# Fitting a nanobody to the loops of a PAAR domain

Exposed aromatic side chains pose a chemical problem: a binder must cover them while accommodating the polar backbone around them. This site, on a PAAR domain-containing protein from Pseudomonadota, presents several across neighboring loops. All structures and binding outcomes here are computational predictions, not experimental measurements.

Target: MSYGIAVVGLDAAGGSQLGGGQGWFSVDGQPAVLIGDAVAGHGLPPHSPSPSMVQGSSWLTLDGEPVCRAGHAASCGHGSSGRPWFTLPD

Starting nanobody: QVQLQESGGGLVQAGGSLRLSCVASGRSIDDDAMVWFRQAPGKERKFVAAIRDGKTRYAESVKGRFTISRDNAKNTVHLQMNSLKPEDTAVYYCHSLSQYERAQYWGKGTQVTVSS

The predicted pose of the binder on its target:
């Protein structure tokens, strides 16, 4: 299981990570995903119309909000993928 | 604006030690999250060690052998690498993340080669 940082577009929690919580910190050219960021709708409720990230790292915050990484859940219950080379310590 | 410069790489026999340094210029990095990454030939870059607010974290493959530390007086982060293995052969990169500037910075890397 990878604990890599989740980024917009390249990662998904059932649906694609959409980001929007910050735009200044990027990995692999895509903004890092924060708690509260939307995930694209992907199926029947609660996977639609727009789940949001509900878990995040205690190690790294951006603009006061925890960053999401692989295995952190969206509100629909899916765990996110992440960038395997840029891991968060926890 | 920060510039990061790594040094201390080189060729070492297995079981040996090296100490890498990452010297920052442009401003103090005291409040930055500082991270070492490494990239072996043909492989993806990987996390090695991080330090933020005195707390340290390590990749499992280096835990107990490597120590990250910060010398704020010299605006420098170190990576002490003990009990080196051929698998530790890589280019080592220093990375800083500044919440205040809302910016991140990368060094150009330093080569570490561990011979058997």
């Amino acid at each position: 299981m990878s604990y890599g940082i989740a980024v917009v577009g390249l990662d998904a929690a059932g649906g694609s990570q959409l980001g929007g919580g910050q735009g200044w910190f990027s990995v692999d050219g895509q903004p890092a995903v924060l708690i509260g960021d939307a995930v694209a709708g992907h199926g029947l409720p609660p996977h639609s119309p727009s789940p949001s990230m509900v878990q995040g790292s205690s190690w790294l915050t951006l603009d006061g909000e925890p960053v999401c990484r692989a295995g952190h859940a969206a509100s629909c219950g899916h765990g996110s993928s992440g960038r395997p080379w840029f891991t968060l310590p926890d | 604006q920060v510039q990061l410069q790594e040094s201390g790489g080189g060729l070492v026999q297995a079981g040996g030690s090296l100490r890498l340094s990452c010297v920052a210029s442009g401003r103090s990095i005291d409040d930055d999250a500082m991270v070492w990454f490494r990239q072996a030939p043909g492989k993806e870059r990987k996390f090695v060690a991080a330090i933020r607010d005195g707390k340290t974290r390590y990749a499992e493959s280096v835990k107990g052998r490597f120590t990250i530390s910060r010398d704020n007086a010299k605006n420098t982060v170190h990576l002490q690498m003990n009990s080196l293995k051929p698998e530790d052969t890589a280019v080592y990169y220093c990375h800083s993340l500044s919440q205040y500037e809302r910016a991140q910075y990368w060094g150009k890397g330093t080569q570490v080669t561990v011979s058997s």

Numbering is sequential along each chain, rather than by an antibody convention. In the computed starting complex, the binder's framework covers target W85 and F86, CDR2 meets W59, and CDR3 spans W24, F25 and L60 through D63. Each trial is compared with the parent sequence, the best design so far.

## 1. R57S and R102V

Together, R57S in CDR2 and R102V in CDR3 are disfavored by the calculation. In the parent sequence, R57 lies against target W59 and P89, while R102 touches target W24 and forms a salt bridge with D63. Shorter, neutral side chains probably cannot replace these contacts, but the variant has no reliable pose to inspect.

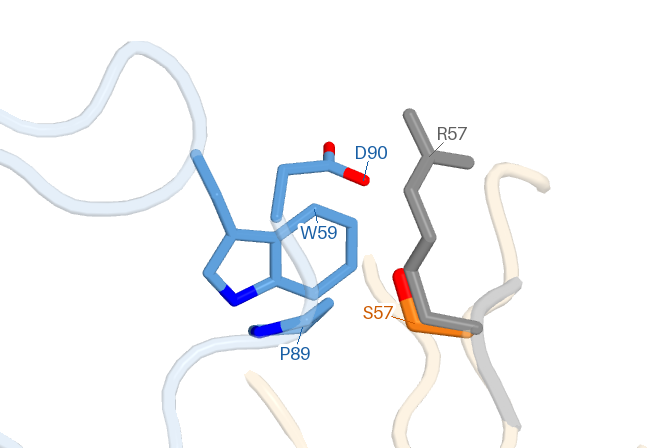
R57S, overlaid on the parent pose near target W59, P89 and D90, with the old side chain gray, the new one orange and target residues blue. These views use one predicted model apiece and draw its polar contacts as dashes; the text follows the consensus of the predictions, so the two can differ.

## 2. R57Y

R57Y is predicted to bind much more tightly. Arginine contacts target W59 and P89, whereas tyrosine rests on L88 and P89. A rigid aromatic ring plausibly suits this leucine and proline surface better than a flexible, charged chain. Y57 is carried forward.

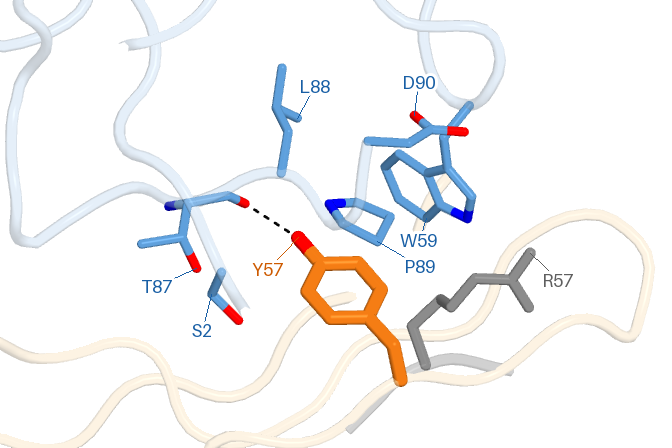
R57Y among target W59, L88 and P89.

## 3. Q99D and Q104D

The CDR3 swaps Q99D and Q104D are computed to be favorable, and both are kept. Position 99 trades a hydrogen bond to the target's T61 backbone for bonds to the D63 and G64 backbone, and touches L62. A carboxylate accepts backbone hydrogen bonds well, which may offset the nearby negative charge of D63.

Binder D104 stays against target F25 but loses glutamine's bond to the S26 backbone. Binder H95 also gains target F25, and binder L97 gains L62. Neither swap can be credited alone.

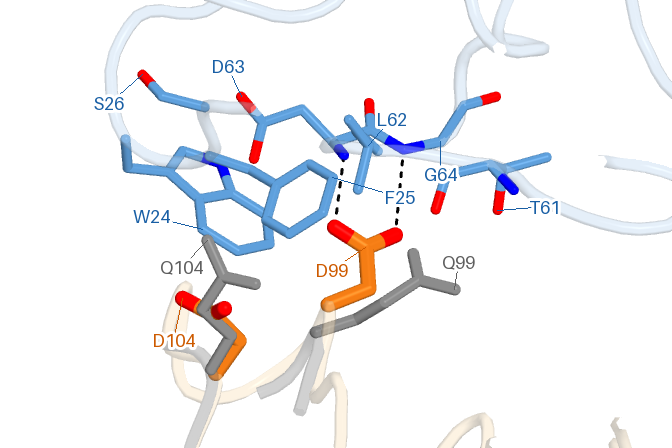
Q99D and Q104D beside target F25, S26 and T61 through G64.

## 4. K55L, Y57T and H95V

Combining K55L and Y57T in CDR2 with H95V in CDR3 is expected to reduce affinity sharply, and no dependable pose emerges. Binder K55 only grazes target W59, but Y57 now covers W59 and T87 through P89 and bonds to the L88 backbone. Binder H95 contacts target F25 and F86. Losing both rings is a plausible cause.

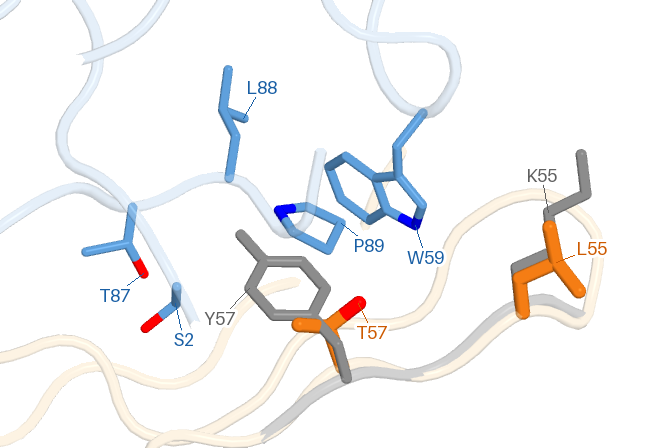
Y57T and K55L, overlaid on the parent pose near target W59 and T87 through P89.

## 5. I51D and H95S

The calculation strongly disfavors I51D in CDR2 with H95S, leaving the binding mode uncertain. Serine is probably too small to span target F25 and F86 as histidine does. Binder I51 hardly meets target W59, so a charge there might instead disturb the nanobody's own packing.

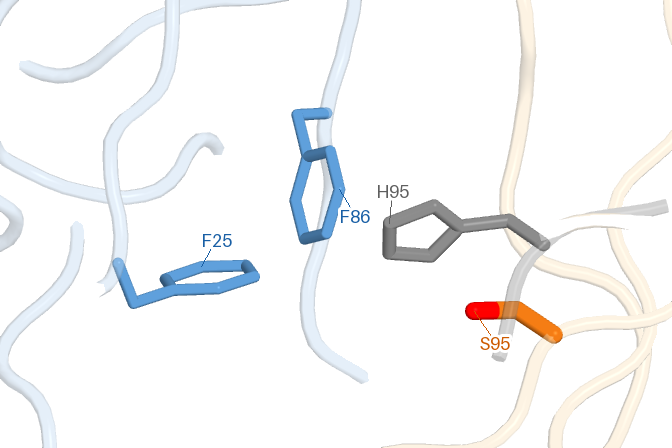
H95S beside target F25 and F86.

## 6. K55R, Y57F and A103S

K55R, Y57F and the CDR3 swap A103S are together expected to enhance affinity. Binder R55 settles against target W59, where lysine makes only slight contact; a flat, cationic guanidinium is a natural partner for tryptophan. F57 gives up the hydroxyl's bond to the target's L88 backbone, keeps the ring contacts and adds S2.

Binder 103 remains marginal to target W24, while binder D99 gains a hydrogen bond to T61. All three swaps are retained, with their separate contributions unresolved.

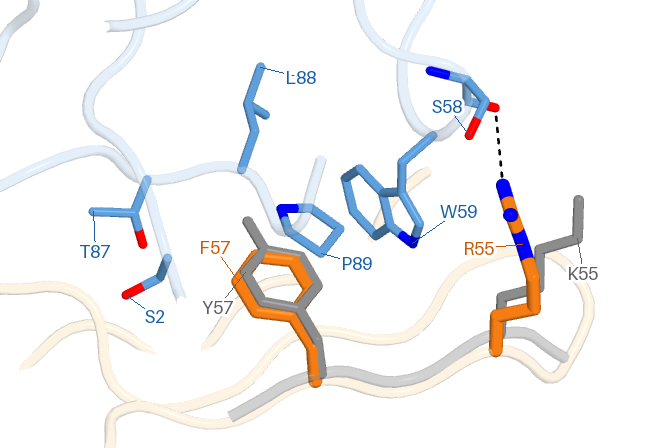
Y57F and K55R near target S2, S58, W59 and T87 through P89.

## 7. A33L, S98D and Y100E

With A33L in CDR1 and S98D and Y100E in CDR3, the nanobody is predicted to bind more weakly. L33 keeps alanine's contact with target W59 and adds L60. Binder 98 still only brushes target W24, and neither residue at 100 makes a lasting contact. These contacts do not explain the loss, though extra negative charge near target D63 might contribute.

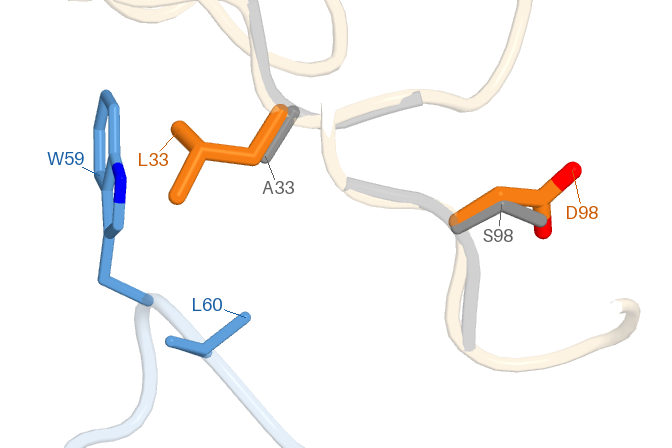
A33L and S98D, with target W59 and L60.

## 8. H95L

H95L alone is computed to be unfavorable. Leucine keeps target F86 but loses F25. Histidine's flat ring apparently fits between the two phenylalanines better than a more hydrophobic, branched chain.

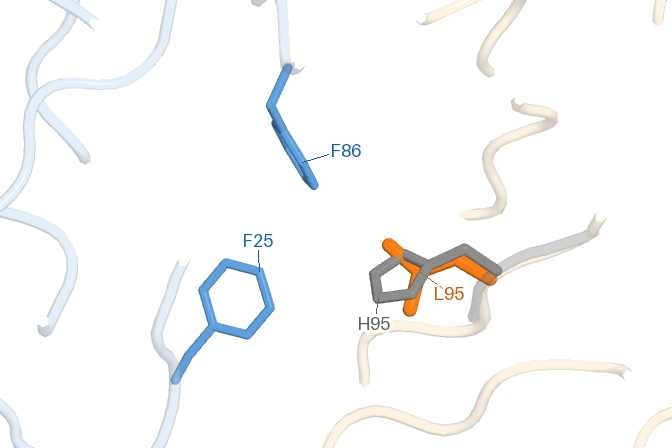
H95L beside target F25 and F86.

## 9. R52M, F57V and D99H

R52M in CDR2, together with F57V and D99H, is strongly disfavored by the calculation and yields no trustworthy pose. Three interactions are put at risk: binder R52 against the side chain and backbone of target W59, the broad coverage of F57, and the hydrogen bonds from D99 to target T61, D63 and G64. Any could account for the loss.

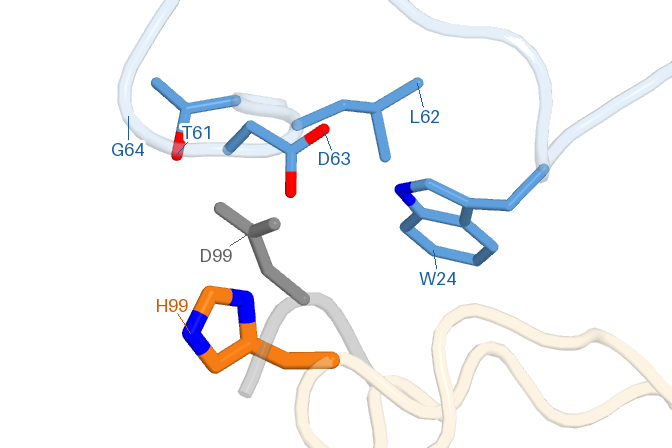
D99H near target W24 and T61 through G64.

## 10. E101Y

The calculation favors E101Y in CDR3, and it joins the parent sequence. Neither side chain contacts the target consistently, so the interface offers no direct explanation. Removing a negative charge from a loop that approaches target D63 may help, as might a change in loop shape.

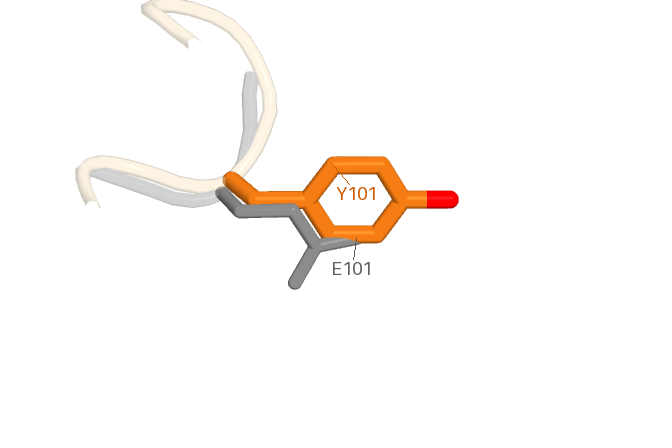
E101Y, with no target residue close enough to be drawn.

## 11. F57Y, D99Q and D104Q

Restoring earlier residues through F57Y, D99Q and D104Q is predicted to weaken binding greatly. Y57 bonds to the target's T87 and L88 backbone but loses S2, and Q104 regains the S26 backbone. Q99 keeps a bond to target T61 but loses L62, D63 and G64.

Binder H95 and L97 also release target F25 and L62, reversing their gains in trial 3. This suggests that the aspartates, as a pair, help seat CDR3, although the swap at 57 may share the cost.

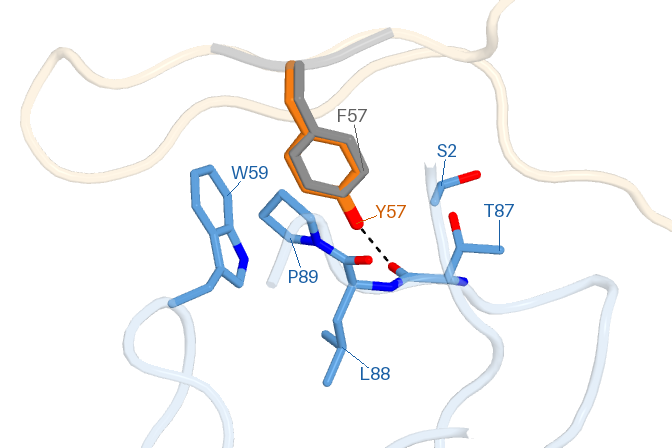
F57Y among target S2, W59 and T87 through P89.

## 12. R52Q

R52Q is expected to reduce affinity substantially. Binder R52 lies against target W59, and with glutamine the complex cannot be placed reliably. The shorter, neutral amide may be a poor substitute for a cation against the indole ring.

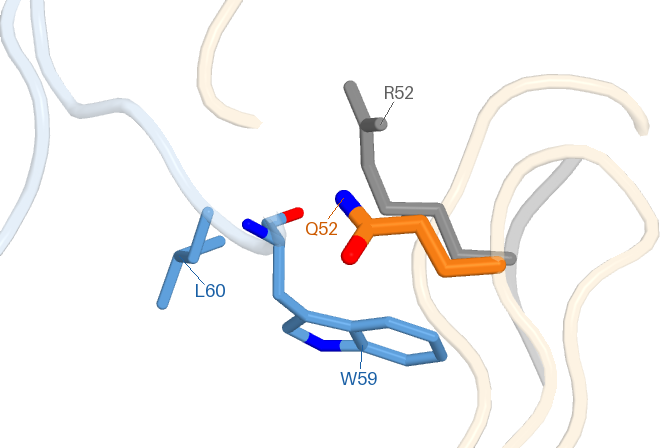
R52Q, overlaid on the parent pose near target W59 and L60.

## 13. R52K

R52K is also computed to be highly unfavorable, again without a settled pose. Lysine preserves the positive charge, so charge alone seems insufficient. Both substitutions fit the inference that target W59 prefers arginine's broad, planar guanidinium.

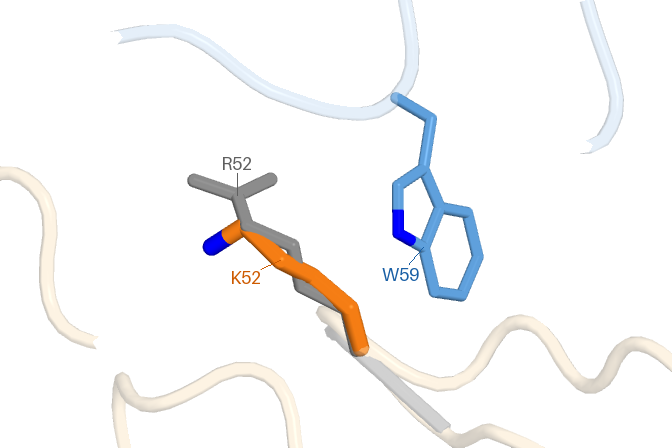
R52K, overlaid on the parent pose beside target W59.

## 14. I51N and S98G

Pairing I51N with S98G is predicted to give much weaker binding, with no credible pose. Binder I51 and S98 only skim target W59 and W24, respectively, so direct contacts explain little. Asparagine might disrupt internal packing, or glycine might loosen CDR3.

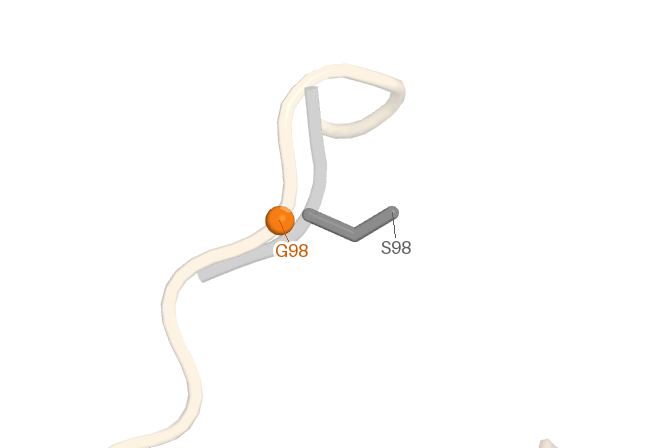
S98G, overlaid on the parent pose, with no target residue close enough to be drawn.

## 15. R55Y, F57Q and H95L

The calculation heavily disfavors R55Y, F57Q and H95L together. Y55 loses arginine's bond to the target's S58 backbone and scarcely reaches W59. Q57 retains only target P89, and L95 again loses F25. Binder D99 gains contact with target D63, but L97 loses L62. Thinner packing across several loops is the likely cost.

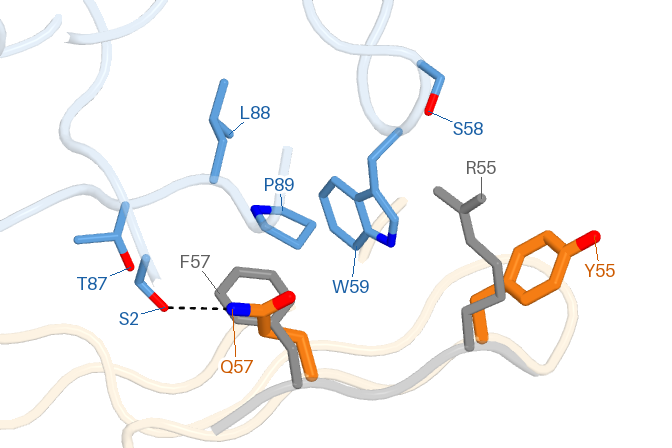
F57Q and R55Y near target S58, W59 and T87 through P89.

## 16. F57V

On its own, F57V is expected to reduce affinity greatly. Valine holds target P89 but loses S2, W59, T87 and L88, and a new contact between binder A33 and target W59 does not compensate. The position appears to need a ring's reach as well as hydrophobicity.

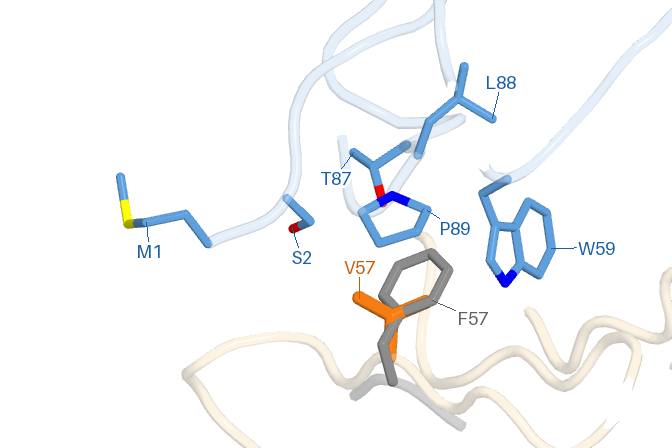
F57V among target S2, W59 and T87 through P89.

## What the predictions favor

The best design comes from trial 10 and differs from the start by K55R, R57F, Q99D, E101Y, A103S and Q104D. Its interface is modelled with confidence, and it is predicted to bind much more tightly than the starting nanobody.

Final nanobody: QVQLQESGGGLVQAGGSLRLSCVASGRSIDDDAMVWFRQAPGKERKFVAAIRDGRTFYAESVKGRFTISRDNAKNTVHLQMNSLKPEDTAVYYCHSLSDYYRSDYWGKGTQVTVSS

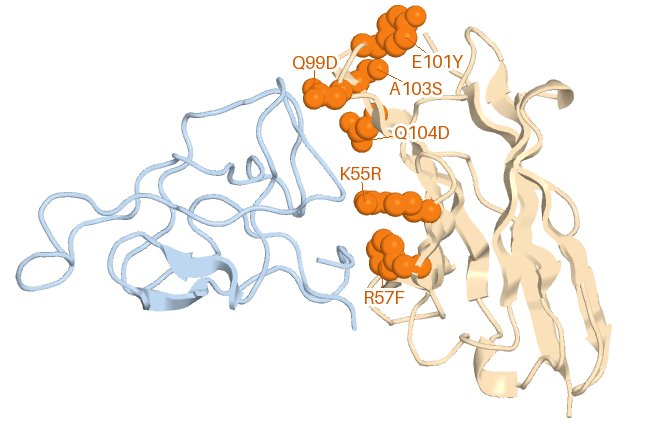
The final complex, with the target pale blue, the binder pale orange and side chains that differ from the start shown as orange spheres.

The predictions favor an aromatic ring at binder 57 over target T87 through P89, arginine at 52 against W59, and histidine at 95 between F25 and F86. Binder R55 adds cover for W59, and D99, paired with D104, engages the target's T61 through G64 loop, though these gains come only in combinations. Y101 is favored without a steady contact.

The rest of the interface is worth preserving, although its positions are not tested individually. Framework F37, E44, R45, F47 and W106 meet target W85, with F37 also on F86, and binder A50 touches W59. Binder L97 supplies a hydrophobic chain for target W24, F25, L60 and L62, while R102 supplies a cation for D63.

The calculations argue against small or nonaromatic residues at binder 57, lysine or glutamine at 52, and leucine at 95. Polar swaps at 51 and added acids at 98 and 100 also merit caution, though they appear only alongside other changes.